The target is a bacterial toxin of the BrnT family. The site considered here spans exposed strands, their adjoining loops and nearby helices, including the one at the C-terminus.

Target sequence: MKFEYDSEKSVSNHNKHGINFHEAQSLWEDPEYIEIPAITSDEPQFLVIGKINGKHWSGVITYRGECIRIISVRRSRKEEIDLYES

The binder is an antibody Fv with a heavy chain (HC) and a light chain (LC).

Starting design: VH: QVQLQQSGPRLVRPSQTLSLTCAISGDSITNPYFDWSWIRQSPSRGLEWLGRTFFFRGWFNDYAVSVKSRITVNPDTSRNQFTLQLNSVTPEDTALYYCARGGFGASRGRGAFAYWGQGTLVTVSS VL: QSALTQPASVSGSPGQSITISCTGTSSDFDDRNRFSWYQQHPDKAPKVLLYETSKRPSGVSSRFSGSKSGNTASLTISGLQAEDQADYHCSSLGRRNKWVFGGGTKLTVL

Co-folded model of the target and the binder:
């Protein structure tokens, strides 16, 4: 599984949400992560919901060939947690 | 208990639209924990997932690449049902069509179609 | 061609163990894919046997077990019985949330 991201956005995401995009790759180590389509205007995007160290995180991604491009990551909202735990 | 009841015509002419309905009892089509799929089966291609609809903050659809240009799956919340429309059919679309409920989340298992409709054999022929 | 490859048929005698394979053959599959297995008797809808590669729903015999290695999932049926004669289908959810089924395997119990 290959990842890509904008390094400046990774730094700002860490400052804002407490996680950089390298750390966020651990979402895909959760054997029970889920992926659903996200509302988009152009390029298809997906919401990935999973746990890292017992906490729920939600990442917005897109696919670039075989790579997963990480766009943003934040703590999961209540409805996202409910979907994951359902 | 969840049940899926299918209805629709069994004979469709080439170039016309195949249209099937799946009525849901024992659950709501807006239940965010599940998605609602159409799957078909033919001797030459086996089971083939066609597409789904689901509600999570809004309505979403996903379609198989092979039919994406011709397929629409529409929810109907007032009747608690969803429909398949497959345009411009050919004899290669002759198959046994199923609707099925899939699930999201860890407790439901991703990819488990545990509830299926009874099946509708649709023949596309002149 | 299905993106999930299964043998067309397998056979076994009552009491034996048999294994049915399911291999992802496209770039949409990697070592994190999870697999489901379905049993289908003639004129019946498929019935889920396993989900998330190895988990059994309530009411499914422990004779059915599942595993995977890389892009290959395996369904093992131990203590083969006459009623196990059926078609067996694997499925997996691809990366872009698109379901794929294997071509199916006819199991004959001799």
């Amino acid at each position: 599984m290959k990842f890509e991201y904008d390094s400046e956005k990774s730094v700002s995401n860490h400052n804002k949400h407490g996680i950089n995009f390298h750390e966020a790759q651990s979402l895909w180590e959760d054997p029970e992560y889920i992926e659903i389509p996200a509302i988009t205007s152009d390029e298809p995007q997906f919401l990935v919901i999973g746990k890292i160290n017992g906490k729920h995180w939600s990442g917005v991604i897109t696919y670039r060939g075989e790579c997963i491009r990480i766009i943003s990551v934040r703590r999961s909202r209540k409805e996202e947690i409910d979907l994951y735990e359902s | 208990q969840v049940q899926l009841q299918q209805s629709g015509p069994r004979l469709v002419r080439p170039s016309q639209t195949l249209s099937l309905t799946c009525a849901i009892s024992g659950d709501s089509i807006t239940n965010p924990y599940f998605d609602w799929s159409w799957i078909r089966q033919s001797p030459s291609r086996g089971l083939e997932w066609l597409g789904r609809t689901f509600f999570f903050r809004g309505w979403f659809n996903d379609y198989a690449v092979s039919v994406k240009s011709r397929i629409t799956v529409n929810p109907d919340t007032s009747r608690n049902q969803f429909t398949l429309q497959l345009n411009s059919v050919t004899p290669e679309d002759t198959a046994l069509y199923y609707c099925a409920r899939g699930g999201f989340g860890a407790s439901r298992g991703r990819g488990a179609f545990a509830y299926w409709g009874q099946g509708t054999l649709v023949t596309v022929s002149s | 061609q299905s993106a999930l490859t299964q043998p067309a048929s397998v056979s076994g005698s009552p009491g034996q163990s048999i294994t049915i394979s399911c291999t992802g053959t496209s770039s949409d599959f990697d070592d994190r894919n999870r697999f489901s297995w379905y049993q289908q008797h003639p004129d019946k809808a498929p019935k889920v046997l396993l989900y998330e590669t190895s988990k059994r729903p309530s009411g499914v015999s422990s004779r059915f077990s599942g595993s995977k290695s890389g892009n290959t999932a395996s369904l093992t049926i131990s203590g083969l019985q006459a009623e196990d004669q059926a078609d067996y289908h694997c499925s997996s959810l691809g990366r872009r949330n698109k379901w794929v089924f294997g071509g199916g395997t006819k199991l004959t119990v001799l």

Numbering is sequential along each chain, and residues without an HC or LC label belong to the target. Nothing is measured in the laboratory: all structures are computed, and each effect is judged from the predicted interface.

The first variant carries HC Y33D, and predicted binding is reduced relative to the start. HC Tyr33, in CDR-H1, rests against Asp82, Leu83 and Ser86. The variant cannot be placed reliably on the target, so its contacts are unknown, but losing the ring and bringing a negative charge near Asp82 are both plausible costs. The start remains the working design.

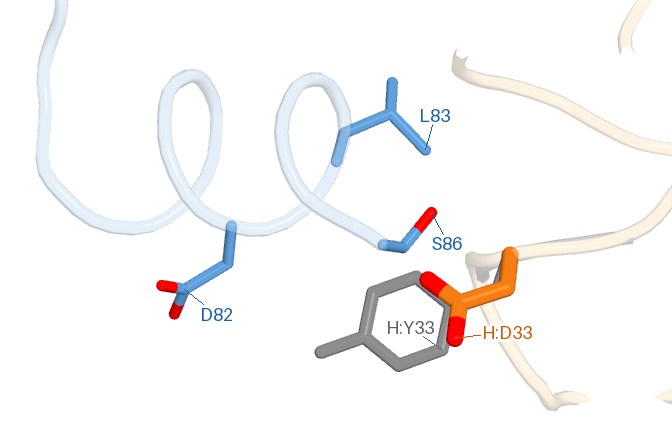
HC Y33D overlaid on the earlier pose near Asp82, Leu83 and Ser86, with the old side chain gray, the new one orange and target residues blue. In every panel, a dashed line is a polar contact in that particular model; the text goes by what most predictions agree on, which may be fewer bonds.

HC R110Y, in CDR-H3, is expected to reduce affinity. HC Arg110 lies against Ile34, whereas the tyrosine variant has no dependable binding geometry. A flexible, positive side chain may suit this acidic target better than a rigid ring, and the arginine stays.

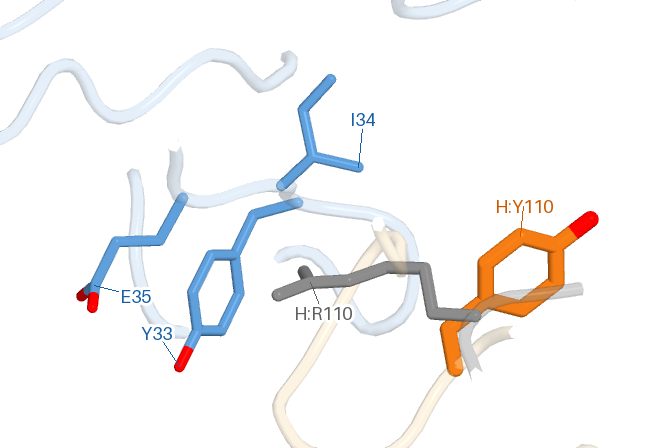
HC R110Y beside target Tyr33, Ile34 and Glu35.

With LC E52K and LC R95P together, predicted binding is greatly improved. LC Glu52 has no stable contact, while LC Lys52 forms a salt bridge with Glu32, so the charge reversal probably suits this acidic loop. LC Pro95 gives up the arginine's hydrogen bond to the Glu66 backbone and makes no lasting contact, though it may stiffen CDR-L3. Neither change can be credited alone, and both enter the working design.

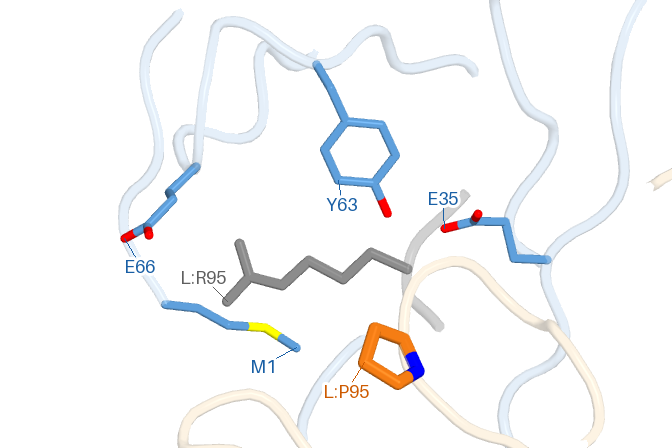
LC R95P with Met1, Glu35, Tyr63 and Glu66 of the target.

The pair HC P32N and HC S107L is predicted to be deleterious. HC position 32 only grazes Leu83 with either side chain. HC Ser107 shares a backbone hydrogen bond with Ser86, which the leucine exchanges for contact with target Tyr33. This may draw CDR-H3 away from the C-terminus, although losing the proline's rigidity could also matter. Neither change is kept.

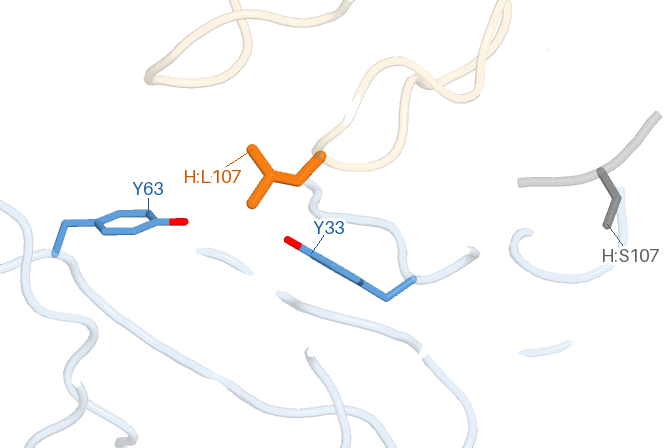
HC S107L near target Tyr33 and Tyr63, with the old binder overlaid on the new pose.

Combining HC Y33F with LC W99F is expected to enhance affinity. HC Phe33 retains the contacts with Asp82, Leu83 and Ser86, suggesting that the tyrosine hydroxyl is dispensable. LC position 99 has no persistent target contact before or after. Elsewhere, HC Ala106 and HC Arg108 gain backbone hydrogen bonds with Ser86, so CDR-H3 may be better seated. Both changes are carried forward, their separate shares unresolved.

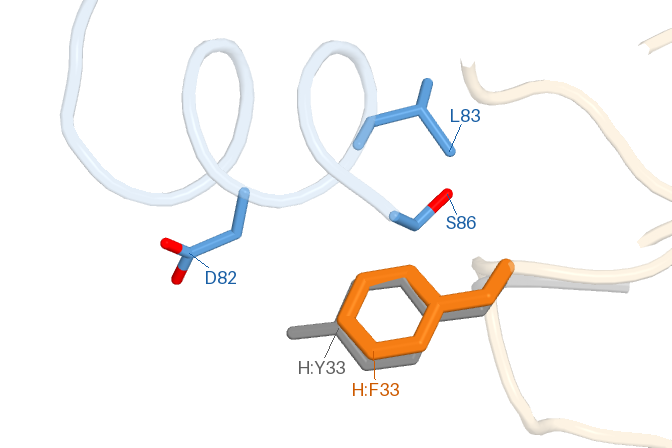
HC Y33F beside Asp82, Leu83 and Ser86.

HC F60L, in CDR-H2, is predicted to be beneficial. The phenylalanine covers Pro37, Ala38 and Ile39, and the leucine keeps Pro37 and Ile39. Meanwhile HC Asp62 reaches Pro37, HC Arg110 meets target Tyr33, and LC Arg96 hydrogen-bonds to the Gly65 backbone. The smaller hydrophobic side chain may let the surrounding interface settle closer. This variant becomes the working design.

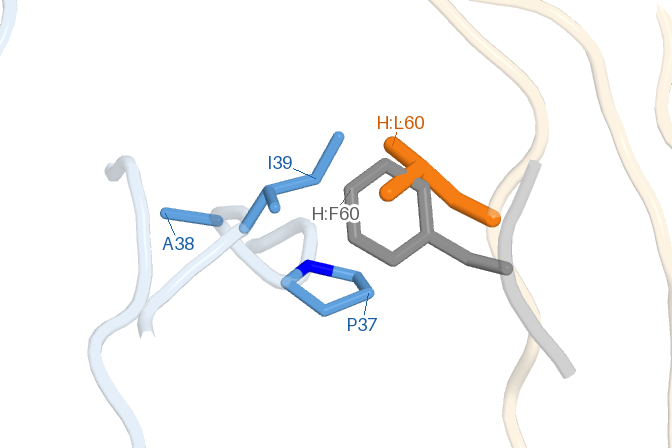
HC F60L next to Pro37, Ala38 and Ile39.

When HC R57Y is paired with HC S107D, predicted binding is sharply reduced. HC Arg57 forms salt bridges with Glu79 and Glu80; tyrosine still touches both and hydrogen-bonds to Glu80, but has no charge to offer. HC Asp107 loses the serine's backbone bond to Ser86, and the neighbouring bonds from HC Ala106 to Tyr84 and HC Arg108 to Ser86 also disappear. Either change could be responsible, and both are dropped.

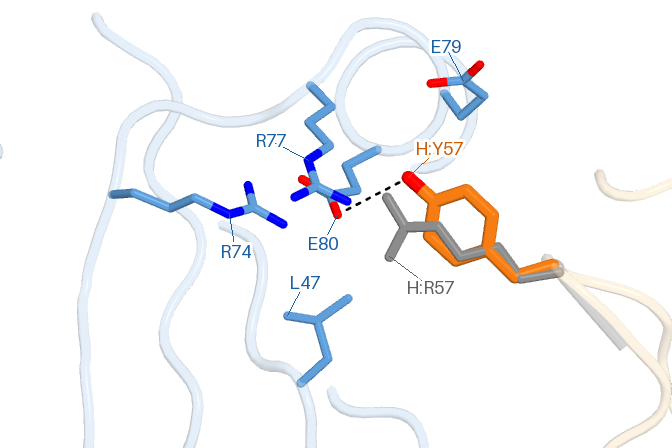
HC R57Y among Arg74, Arg77, Glu79 and Glu80.

HC R57Y alone is predicted to be strongly deleterious. The salt bridges to Glu79 and Glu80 again give way to a hydrogen bond with Glu80, so this change is sufficient for a large loss. Pairing with the glutamates apparently outweighs any repulsion that HC Arg57 meets from nearby Arg74 and Arg77. The working design keeps its arginine.

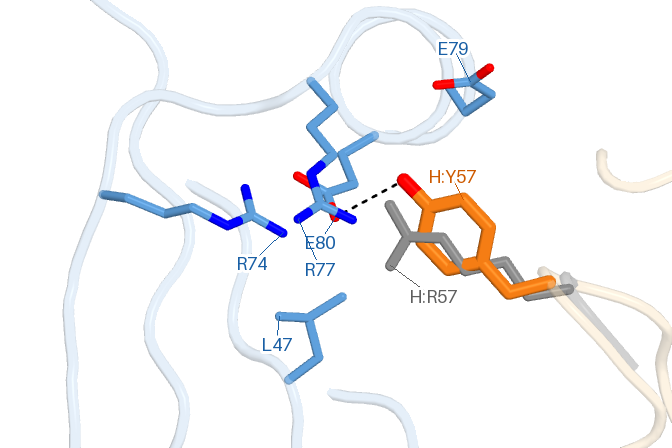
HC R57Y as a single change, with Leu47, Arg74, Arg77, Glu79 and Glu80.

HC G105I is expected to reduce affinity substantially. The glycine, in CDR-H3, lightly brushes Leu83, Tyr84 and Ser86. Isoleucine reaches Ile34, but HC Phe104 loses its own contact there, HC Ala106 leaves Glu32, and HC Phe56 trades Glu80 for Leu47. A bulky, branched residue probably distorts a loop that relies on glycine's small size or flexibility. The change is set aside.

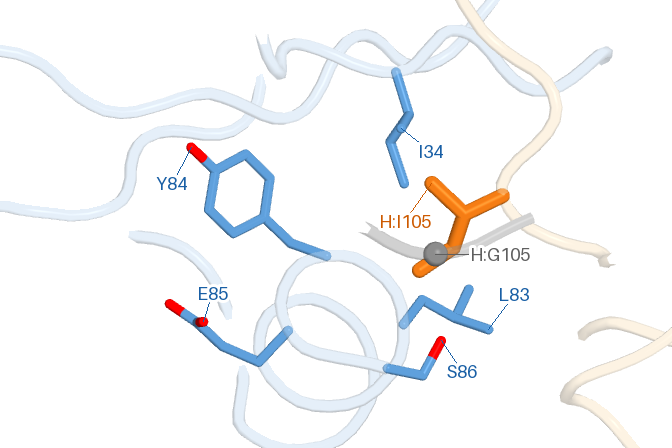
HC G105I near Ile34, Leu83, Tyr84 and Ser86, with the old binder overlaid on the new pose.

For HC R57Y with LC R96L, predicted binding is greatly reduced. The salt bridges to Glu79 and Glu80 are lost as before. LC Leu96 keeps the arginine's contact with Tyr63 and adds Phe46, but lacks its hydrogen bond to the Gly65 backbone. The added hydrophobic contact does not rescue HC R57Y, which could explain the result by itself. Neither change is retained.

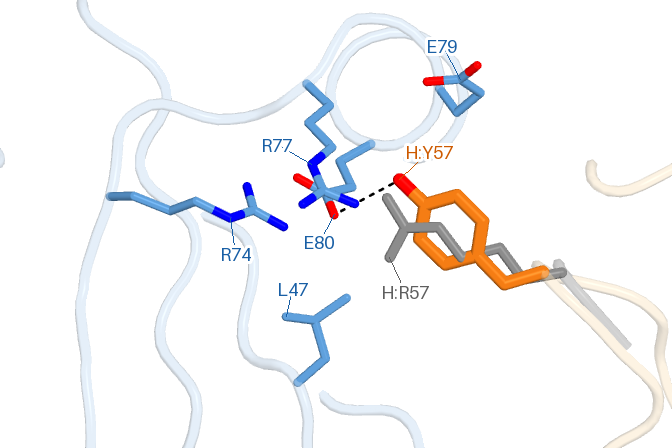
HC R57Y shown with Arg74, Arg77, Glu79 and Glu80.

A variant with HC F33Q and HC R57N is expected to have much lower affinity. HC Gln33 touches Ser86 but no longer Asp82 or Leu83, and the short, neutral HC Asn57 scarcely reaches Glu79. Ring packing and charge pairing on the C-terminal helix vanish together, which likely accounts for the loss. The working design stands.

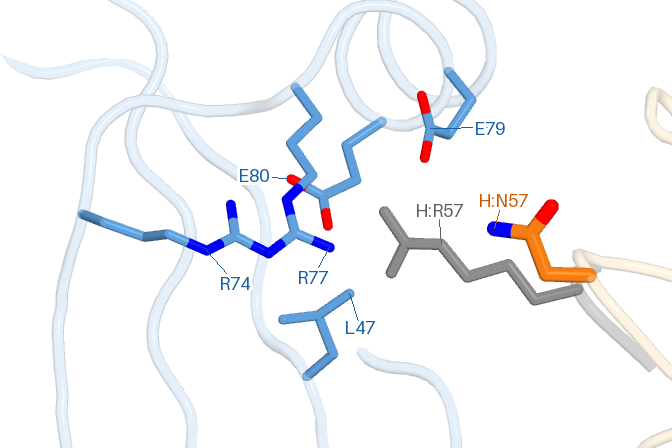
HC R57N near Arg74, Arg77, Glu79 and Glu80.

Together, HC R52E and LC R32E are predicted to be highly deleterious. In the working design, HC Arg52 makes marginal contact with Glu35 and LC Arg32 leans on Glu29. No reliable complex emerges for the variant, but placing glutamates opposite glutamates would be expected to cause repulsion. Both arginines are kept.

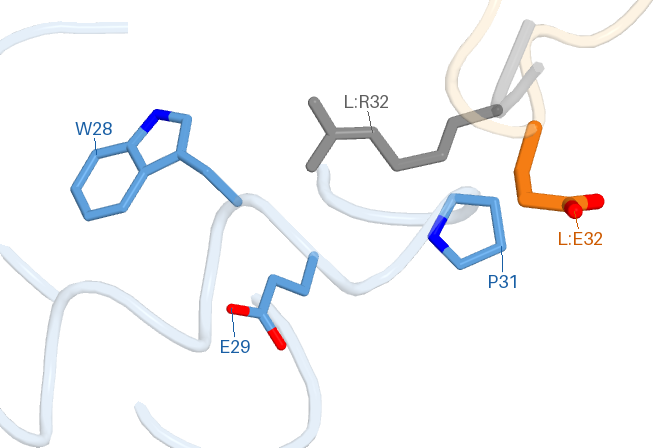
LC R32E overlaid on the earlier pose beside Trp28, Glu29 and Pro31.

With HC S107E and LC R96I, predicted binding is reduced. HC Glu107 preserves the backbone bond to Ser86, although it adds negative charge near an acidic C-terminus. LC Ile96 holds neither Tyr63 nor Gly65, both of which the arginine engages. The charge or the lost contacts may be at fault, and the pair is not adopted.

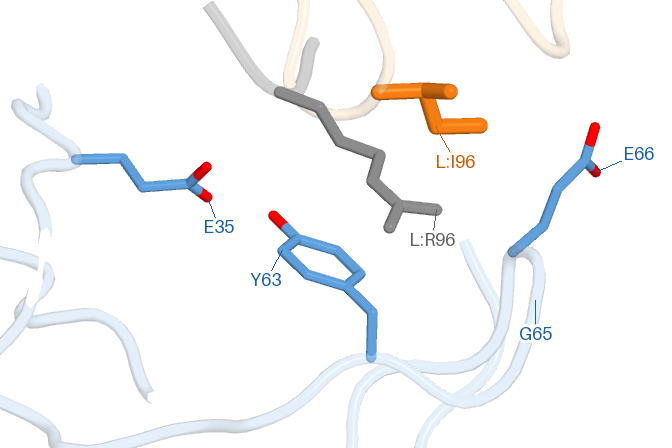
LC R96I with Glu35, Tyr63, Gly65 and Glu66.

HC F33T combined with LC R96V is expected to reduce affinity markedly. HC Thr33 retains only Ser86 from the ring's contacts, and LC Val96 loses Tyr63 and Gly65. These short, branched side chains seem unable to span the gaps that their predecessors fill. The variant is discarded.

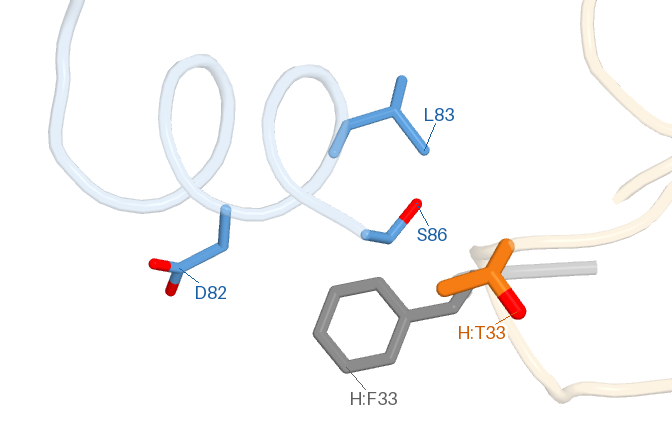
HC F33T beside Asp82, Leu83 and Ser86.

The adjacent changes LC R96Y and LC N97K are predicted to be strongly deleterious. LC Tyr96 lies against Phe46 and Tyr63 but forfeits the hydrogen bond to Gly65, while LC Lys97 loses the asparagine's bond to the Glu35 backbone and finds no stable partner. Extra aromatic contact appears not to compensate for these polar links, and neither change is kept.

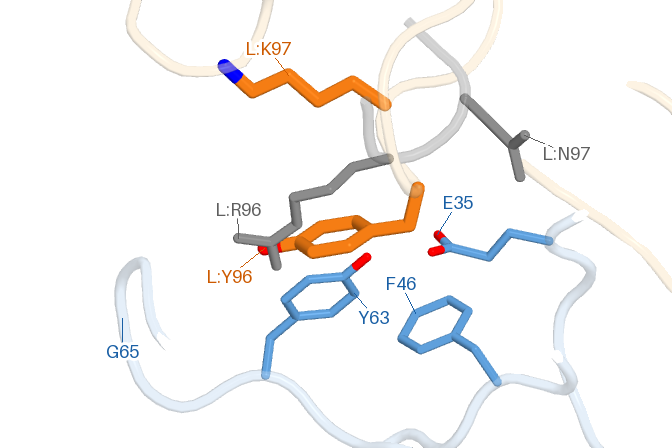
LC R96Y and LC N97K near Glu35, Phe46, Tyr63 and Gly65.

The best design overall carries HC Y33F, HC F60L, LC E52K, LC R95P and LC W99F. Its interface is modelled with confidence, and predicted binding is greatly improved over the start.

Final design: VH: QVQLQQSGPRLVRPSQTLSLTCAISGDSITNPFFDWSWIRQSPSRGLEWLGRTFFFRGWLNDYAVSVKSRITVNPDTSRNQFTLQLNSVTPEDTALYYCARGGFGASRGRGAFAYWGQGTLVTVSS VL: QSALTQPASVSGSPGQSITISCTGTSSDFDDRNRFSWYQQHPDKAPKVLLYKTSKRPSGVSSRFSGSKSGNTASLTISGLQAEDQADYHCSSLGPRNKFVFGGGTKLTVL

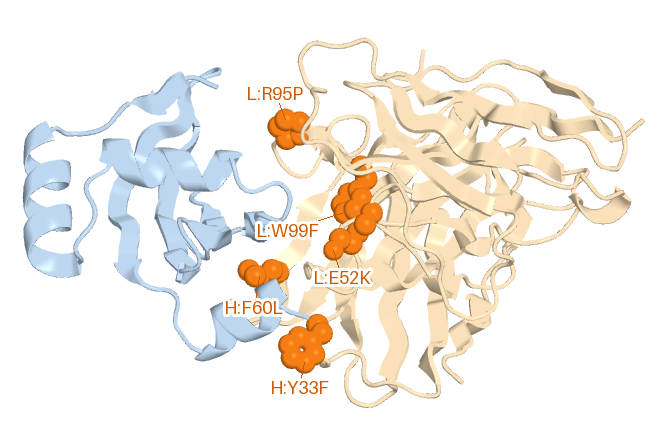
The whole final complex, with the target pale blue, the binder pale orange and side chains that differ from the start as orange spheres.

Against this target, the predictions favor a hydrophobic centre bordered by positive charge. HC Phe33, HC Phe54, HC Phe56 and HC Phe104 together cover Ile34, Ile36, Pro37 and Leu83, while leucine suits HC position 60 better than phenylalanine. HC Arg57, paired with Glu79 and Glu80, is the best-supported charge interaction. LC Arg34 pairs with Glu32; LC Lys52 belongs to a favorable pair of changes, though its own bridge to Glu32 does not persist in the final model.

The models also favor hydrogen bonds to the target's backbone, from the CDR-H3 main chain to Tyr84 and Ser86 and from HC Arg110, LC Arg96 and LC Asn97. Single changes argue against bulk at HC position 105, aspartate at HC position 33, and tyrosine in place of HC Arg57 or HC Arg110. Paired changes suggest, less firmly, avoiding other polar, non-aromatic residues at HC position 33, hydrophobic replacements for LC Arg96, and new acidic residues facing the target's glutamates.